Target, a LytTR family DNA-binding domain-containing protein from Burkholderiales: MPAHLVIADRDQTHVVRCADIEWLEAADNYVNIHLPGRSLLMRRTLAALLKDLGPAMVRTHRGAAVALGAVVAVRARAKGDATVILRSGAEVPCSRQHRAALIQSLQS

Starting minibinder: NLIVTEAEVRAMSDPEIASKAFAVLRELKKIKREEGDPEEFRELIRVQELLARVIRESPDAQMRRLQDKLLRKALALQ

Modelled complex:
């Protein structure tokens, strides 16, 4: 896992500590990177960013991934879906297709 | 928190403004889908318009185009 992500902005570069990433949210070719107290949009696909970040991040939904270290609970929902509760209080969707892998990652 | 003042927005970087604009659009879609509070919906539309107004001053054309797309999508939900 790289130590930092780099996001270009005008005449400056934002440096994000990968260890600070709580969860990721996809929209088109952008990812919303959620950090303690703030968030930044980066021009990447979720799949590409997850490949860069490695196993500390786990996909929970076609449009979402969480940092394993940020998870405090997984609450069941209808039809096998779930909601992931993060230390910040954020609630992230988890589809039934990703739930088993999420639980397995939390148990390792 | 999605509700922000103009002073707060002008203190944000372009990636932070864009992140907020995406989050506002997502909440607007949720309120519309769940037939939520129309006053909250209107307030978030005003936030999206504010974010767009500030980003129009940015020299980053890709960010301006992204924000215009997000604003159009938000207005289409009305």
């Amino acid at each position: 896992m790289p130590a930092h992500l780099v996001i270009a902005d005008r005449d400056q570069t934002h440096v994000v500590r990968c260890a600070d990433i709580e969860w990721l949210e996809a929209a088109d070719n952008y990812v919303n990177i959620h950090l303690p107290g703030r968030s930044l949009l980066m021009r990447r696909t979720l799949a590409a960013l997850l490949k860069d970040l490695g196993p500390a991040m786990v996909r929970t939904h076609r449009g979402a991934a969480v940092a394993l270290g940020a998870v405090v609970a997984v609450r069941a929902r209808a039809k096998g879906d779930a909601t992931v509760i993060l230390r910040s209080g954020a609630e992230v969707p988890c589809s039934r297709q990703h739930r088993a892998a999420l639980i397995q990652s939390l148990q390792s | 928190n999605l509700i922000v003042t103009e002073a707060e927005v002008r203190a944000m970087s372009d990636p932070e403004i864009a992140s907020k604009a995406f989050a506002v659009l997502r909440e607007l879609k949720k309120i519309k889908r769940e037939e939520g509070d129309p006053e909250e919906f209107r307030e978030l539309i005003r936030v999206q318009e504010l974010l767009a107004r500030v980003i129009r001053e940015s020299p980053d054309a890709q960010m301006r185009r992204l924000q215009d797309k997000l604003l159009r999508k938000a207005l289409a939900l009305q």

All structures and binding outcomes here are computed predictions, not assay results.

## Round 1

What do the binder swaps p.Ser19Thr, p.Ala23Ile and p.Arg26Lys do?

Prediction: Binding becomes less likely, so the starting design remains the incumbent. On binder helix 2, Ser19 hydrogen-bonds to target Asn32 and Ser39, Arg26 forms a salt bridge with target Glu25, and Ala23 has no steady contact. Threonine keeps a hydroxyl and lysine a positive charge, yet the model cannot place the variant confidently, leaving the cause open.

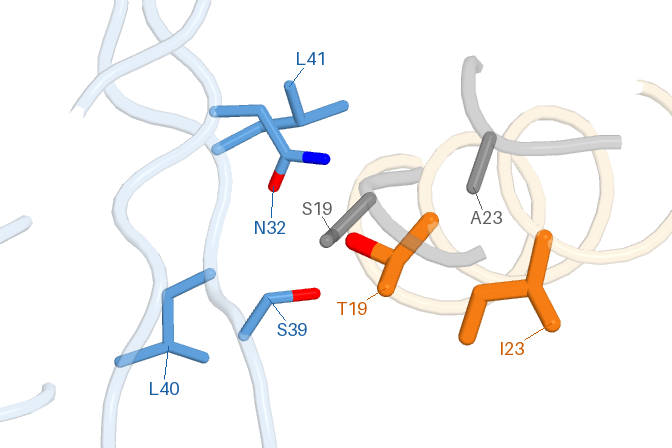
Swaps p.Ser19Thr and p.Ala23Ile (old side chains gray, new orange) with target Asn32, Ser39, Leu40 and Leu41 (blue). In every panel, a dashed line is a polar contact in that particular model; the discussion ignores those that don't recur across predictions.

## Round 2

How do p.Arg26Ile, p.Gln62Tyr and p.Lys73Val fare?

Prediction: The variant is less likely to bind than the incumbent and is dropped. Its placement is uncertain, but isoleucine and valine cannot keep the salt bridges to target Glu25 and Asp28. On binder helix 4, tyrosine may also disturb the hydrogen bond that Gln62 makes with target Arg43.

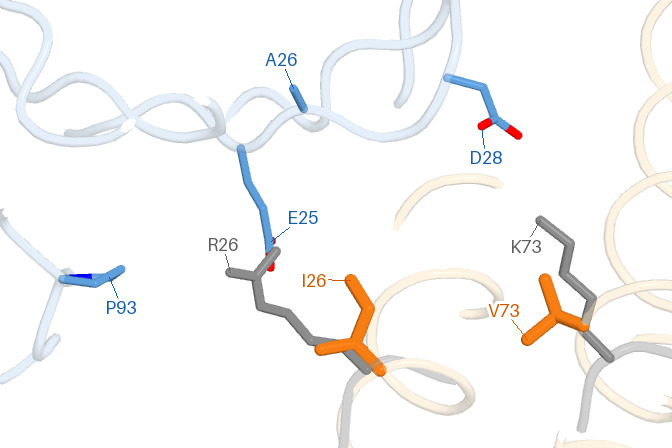
Swaps p.Arg26Ile and p.Lys73Val, overlaid on the earlier pose, with target Glu25 and Asp28.

## Round 3

What follows from p.Pro15Trp and p.Leu66Arg?

Prediction: The model rates binding less likely, and the incumbent stays. Binder Pro15 nestles against target Ile7, Asp9, His14 and Leu40, while binder Leu66 leans on target Tyr30. A bulky ring and a charge may suit these spots poorly, though no reliable complex emerges to show it.

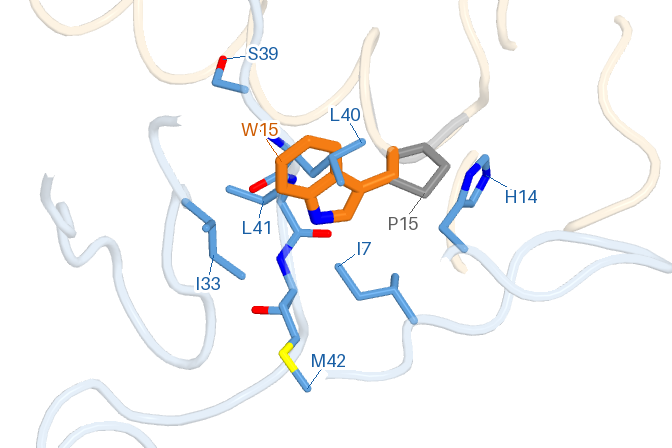
Swap p.Pro15Trp, overlaid on the earlier pose, with target Ile7, His14 and Leu40.

## Round 4

What happens with p.Ser19Ile, p.Arg26Asn and p.Glu34Asp?

Prediction: This design is far more likely to bind and becomes the incumbent. Binder Ile19 gives up serine's hydrogen bonds but extends its packing from target Ser39 and Leu40 to Leu41, suggesting that this strand welcomes a nonpolar partner. Binder Asn26 holds target Glu25 by a hydrogen bond in place of the salt bridge, and binder Asp34 has no steady contact.

The binder also shifts. Its Arg33 gains a salt bridge with target Glu91 while nearing the like-charged target Arg75, its Gln62 meets target Tyr30, and its Ser13 loses a hydrogen bond to target His14. No single swap can take the credit.

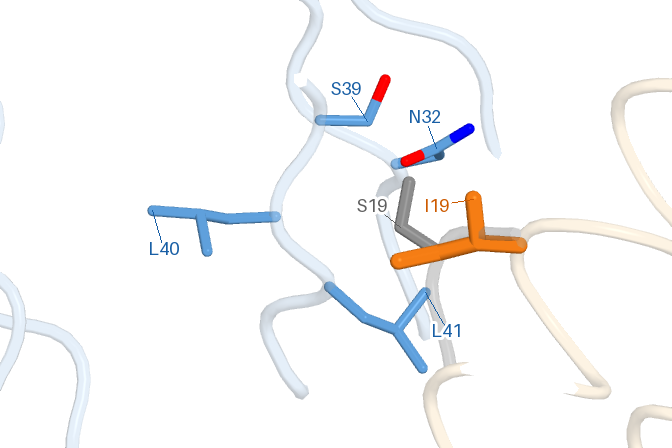
Swap p.Ser19Ile with target Asn32, Ser39, Leu40 and Leu41.

## Round 5

Where do p.Gln62Met and p.Lys69His lead?

Prediction: Binding is more likely, and both swaps carry forward. Binder Met62 loses the hydrogen bond to target Arg43 but still lies against that residue and target Tyr30, whose ring may suit a flexible nonpolar chain. Binder His69 touches target Ala27, whereas lysine touches target Asp28, and binder Leu70 loses its contact with Ala27. Either swap could drive the gain.

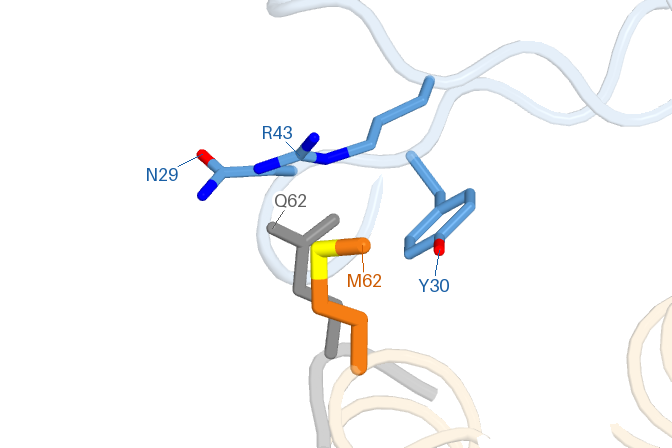
Swap p.Gln62Met with target Asn29, Tyr30 and Arg43.

## Round 6

What comes of p.Asp14Phe, p.Arg33Glu and p.His69Tyr?

Prediction: The variant is far less likely to bind, so the incumbent holds. Binder Arg33 rests against target Arg77 and pairs with target Glu91, which glutamate might repel. The other swaps put large rings at binder position 14, now without a steady contact, and beside target Ala27. Lacking a trustworthy placement, the cause stays uncertain.

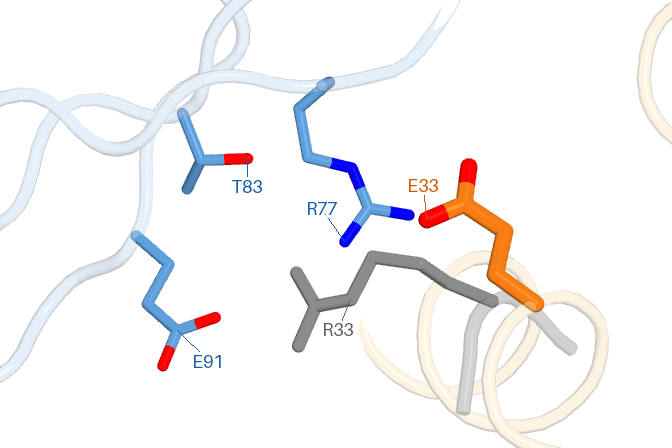
Swap p.Arg33Glu, overlaid on the earlier pose, with target Arg77 and Glu91.

## Round 7

How about p.Asp14Trp with p.Arg33Gln?

Prediction: Binding is much less likely, and neither swap is kept. Binder Trp14 only grazes target Arg10. Binder Gln33 hydrogen-bonds to target Arg77 and removes a positive charge near target Arg75 and Arg77, but forfeits the salt bridge to target Glu91. That bridge may outweigh the repulsion, although the tryptophan could also be costly.

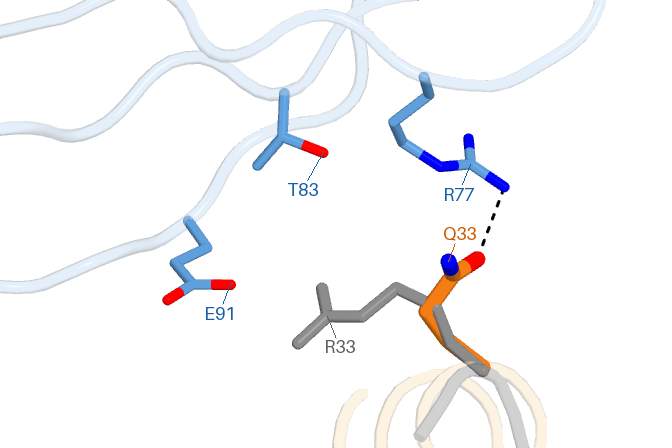
Swap p.Arg33Gln with target Arg77, Thr83 and Glu91.

## Round 8

What is the effect of p.Ile19Glu and p.Leu66Arg?

Prediction: The pair makes binding far less likely and is discarded. Both swaps put charge where nonpolar side chains pack: binder Ile19 against target Leu40 and Leu41, and binder Leu66 against target Ala27 and Tyr30. The cost of burying charges may explain why no dependable complex appears.

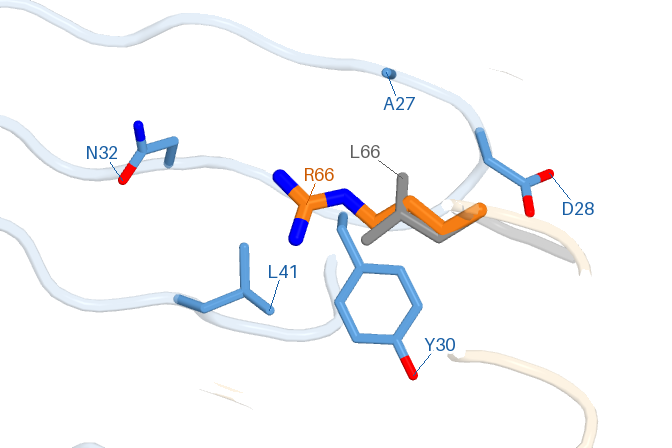
Swap p.Leu66Arg, overlaid on the earlier pose, with target Ala27 and Tyr30.

## Round 9

What do p.Asp14Glu, p.Phe22Leu and p.Arg33Phe bring?

Prediction: Binding becomes much less likely, leaving the incumbent in place. Binder Phe22 spreads across target Glu25, Ala26, Ala27, Asn32 and Leu41. Leucine probably covers less of that patch, and binder Phe33 cannot form a salt bridge with target Glu91. The new contacts themselves are unresolved.

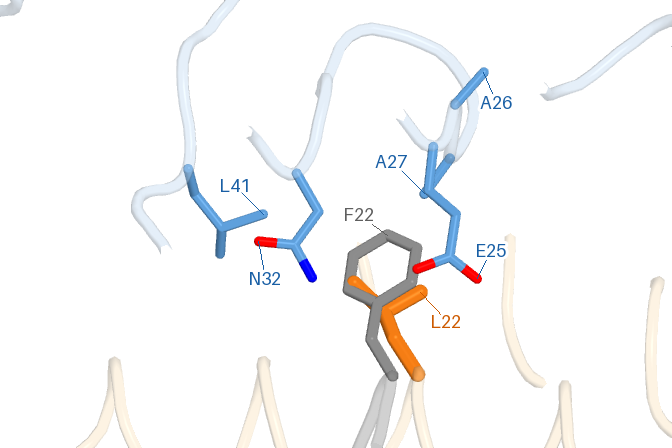
Swap p.Phe22Leu with target Glu25, Ala26, Ala27, Asn32 and Leu41.

## Round 10

How does the binder take p.Phe22Ser and p.Met63Trp?

Prediction: It is far less likely to bind, and both swaps are dropped. Serine removes the broad ring, while tryptophan may crowd the spot where binder Met63 meets target Tyr30 and Leu41. Either could account for the lack of a convincing bound arrangement.

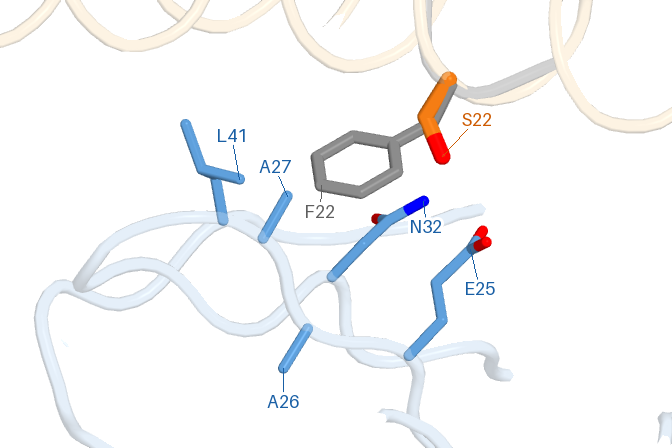
Swap p.Phe22Ser, overlaid on the earlier pose, with target Glu25, Ala27 and Asn32.

## Round 11

What changes with p.Pro15Glu and p.Met62Tyr?

Prediction: The model finds binding much less likely, so the incumbent stands. Binder Pro15 now only brushes target Asp9 and Leu41, but its rigidity may help shape the start of helix 2. Tyrosine may fit between target Tyr30 and Arg43 less easily than methionine. The modelled complex is too uncertain to check either idea.

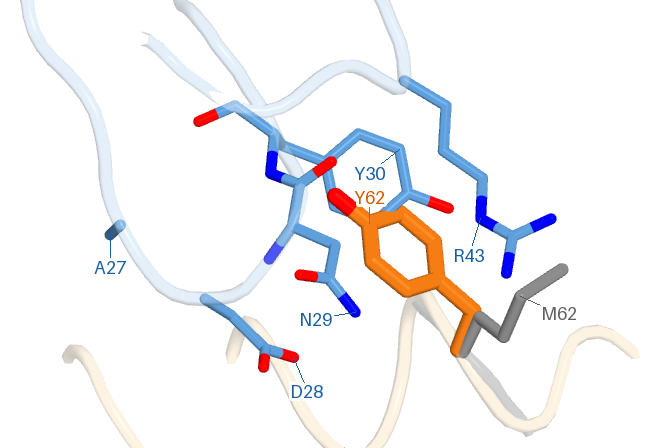
Swap p.Met62Tyr, overlaid on the earlier pose, with target Tyr30 and Arg43.

## Round 12

How do p.Pro15Ser, p.Lys30Arg and p.Arg65Glu compare?

Prediction: Together they are far less likely to give binding, and none is kept. Binder Arg65 forms a salt bridge with target Asp28, so reversing its charge plausibly turns attraction into repulsion. Binder Pro15 and Lys30 make only glancing contacts, but with no reliable placement their swaps cannot be cleared.

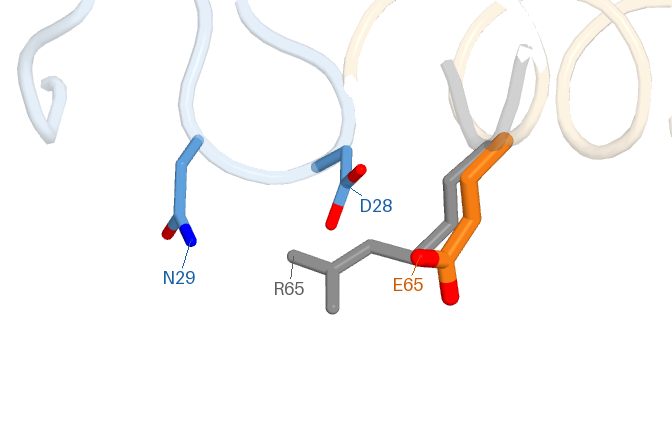
Swap p.Arg65Glu, overlaid on the earlier pose, with target Asp28 and Asn29.

## Round 13

What results from p.Lys20Leu, p.Met62Asp and p.Ala74Val?

Prediction: Binding is far less likely, and the incumbent remains. Aspartate may be too short to reproduce methionine's packing against target Tyr30 and Arg43. Binder Lys20 and Ala74 have no steady target contacts, though replacing them could affect the helices. The variant's position on the target is unclear.

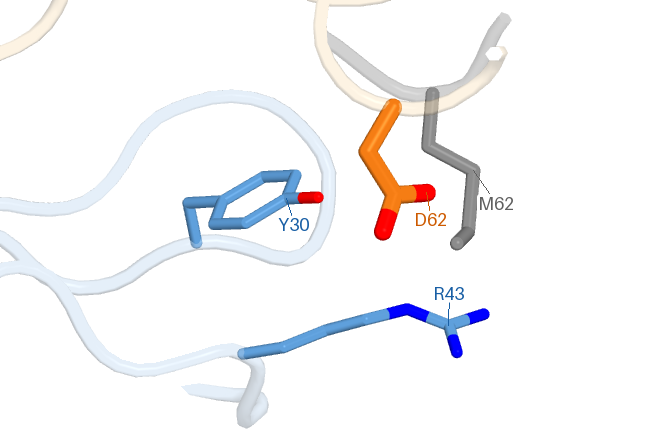
Swap p.Met62Asp, overlaid on the earlier pose, with target Tyr30 and Arg43.

## Round 14

What about p.Glu35Gly and p.Met62Glu?

Prediction: The design is more likely to bind and takes over as incumbent. Binder Glu62 keeps the packing against target Tyr30 and Arg43 and adds a salt bridge to the latter. One carbon longer than aspartate, it seems to offer both reach and charge. Binder Gly35, in a loop, has no steady contact but may still contribute. Elsewhere, binder Pro15 settles against target Leu41, and binder Asp34 nears the like-charged target Glu91.

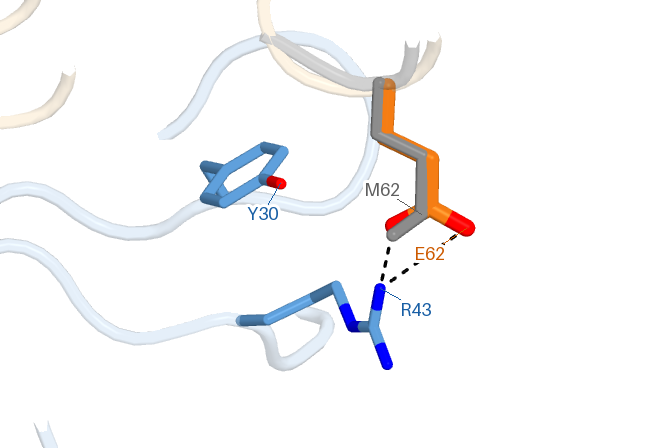
Swap p.Met62Glu with target Tyr30 and Arg43.

## Round 15

How do p.Phe22Leu, p.Asp34His and p.Glu62Tyr play out?

Prediction: They make binding much less likely and are set aside. Histidine could ease the repulsion from target Glu91, but the other swaps remove the binder's Phe22 ring and its salt bridge to target Arg43. Those losses plausibly dominate, though the model offers no firm complex.

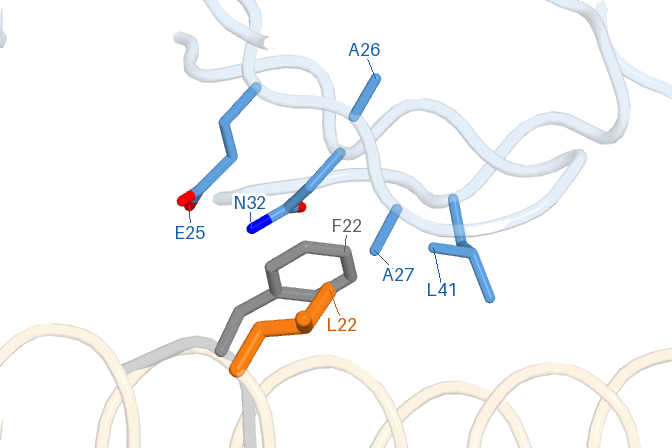
Swap p.Phe22Leu, overlaid on the earlier pose, with target Glu25, Ala27 and Asn32.

## Round 16

What do p.Ala18Arg, p.Glu62Trp and p.Leu66Ala do?

Prediction: The variant is far less likely to bind, and the incumbent is unchanged. Arginine may crowd target Leu41, tryptophan cannot keep the salt bridge to target Arg43, and alanine offers target Ala27 and Tyr30 less surface. These are inferences, since the variant cannot be placed with confidence.

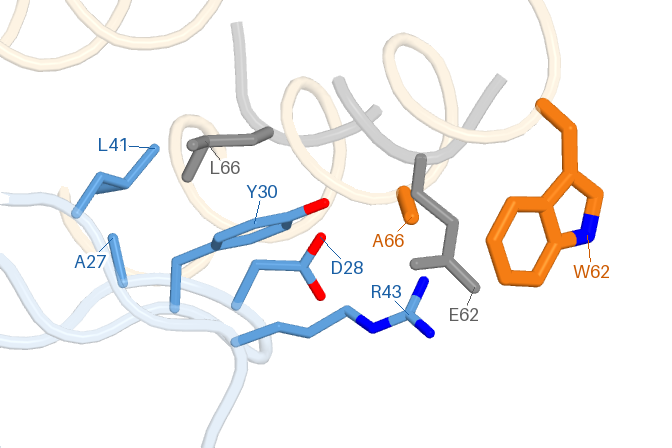
Swaps p.Glu62Trp and p.Leu66Ala, overlaid on the earlier pose, with target Ala27, Tyr30 and Arg43.

## What the target wants

The best design comes from round 14 and, by the model, is far more likely to bind than the start, with a confidently predicted interface. It carries p.Ser19Ile, p.Arg26Asn, p.Glu34Asp, p.Glu35Gly, p.Gln62Glu and p.Lys69His.

Its sequence: NLIVTEAEVRAMSDPEIAIKAFAVLNELKKIKRDGGDPEEFRELIRVQELLARVIRESPDAEMRRLQDHLLRKALALQ

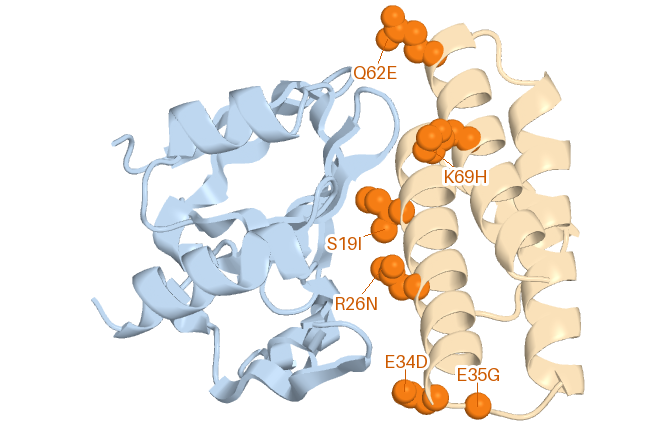
The final complex, with the target pale blue, the binder pale orange and side chains changed from the start as orange spheres.

The predictions favor a nonpolar center on binder helices 2 and 4: Ile19 along target Ser39 to Leu41, Pro15 on target Leu41, aromatic Phe22 over target Glu25 to Ala27, and Met63 and Leu66 around target Tyr30. Around that center they favor matched polar partners, with binder Asn26, Arg33, Glu62 and Arg65 facing target Glu25, Glu91, Arg43 and Asp28, respectively.

In the binder, they disfavor shrinking Phe22, adding charge at 19 or 66, replacing Pro15, removing the positive charge at 33 or 65, and putting an aromatic ring or aspartate at 62. Every round combines swaps, so each of these preferences is an inference.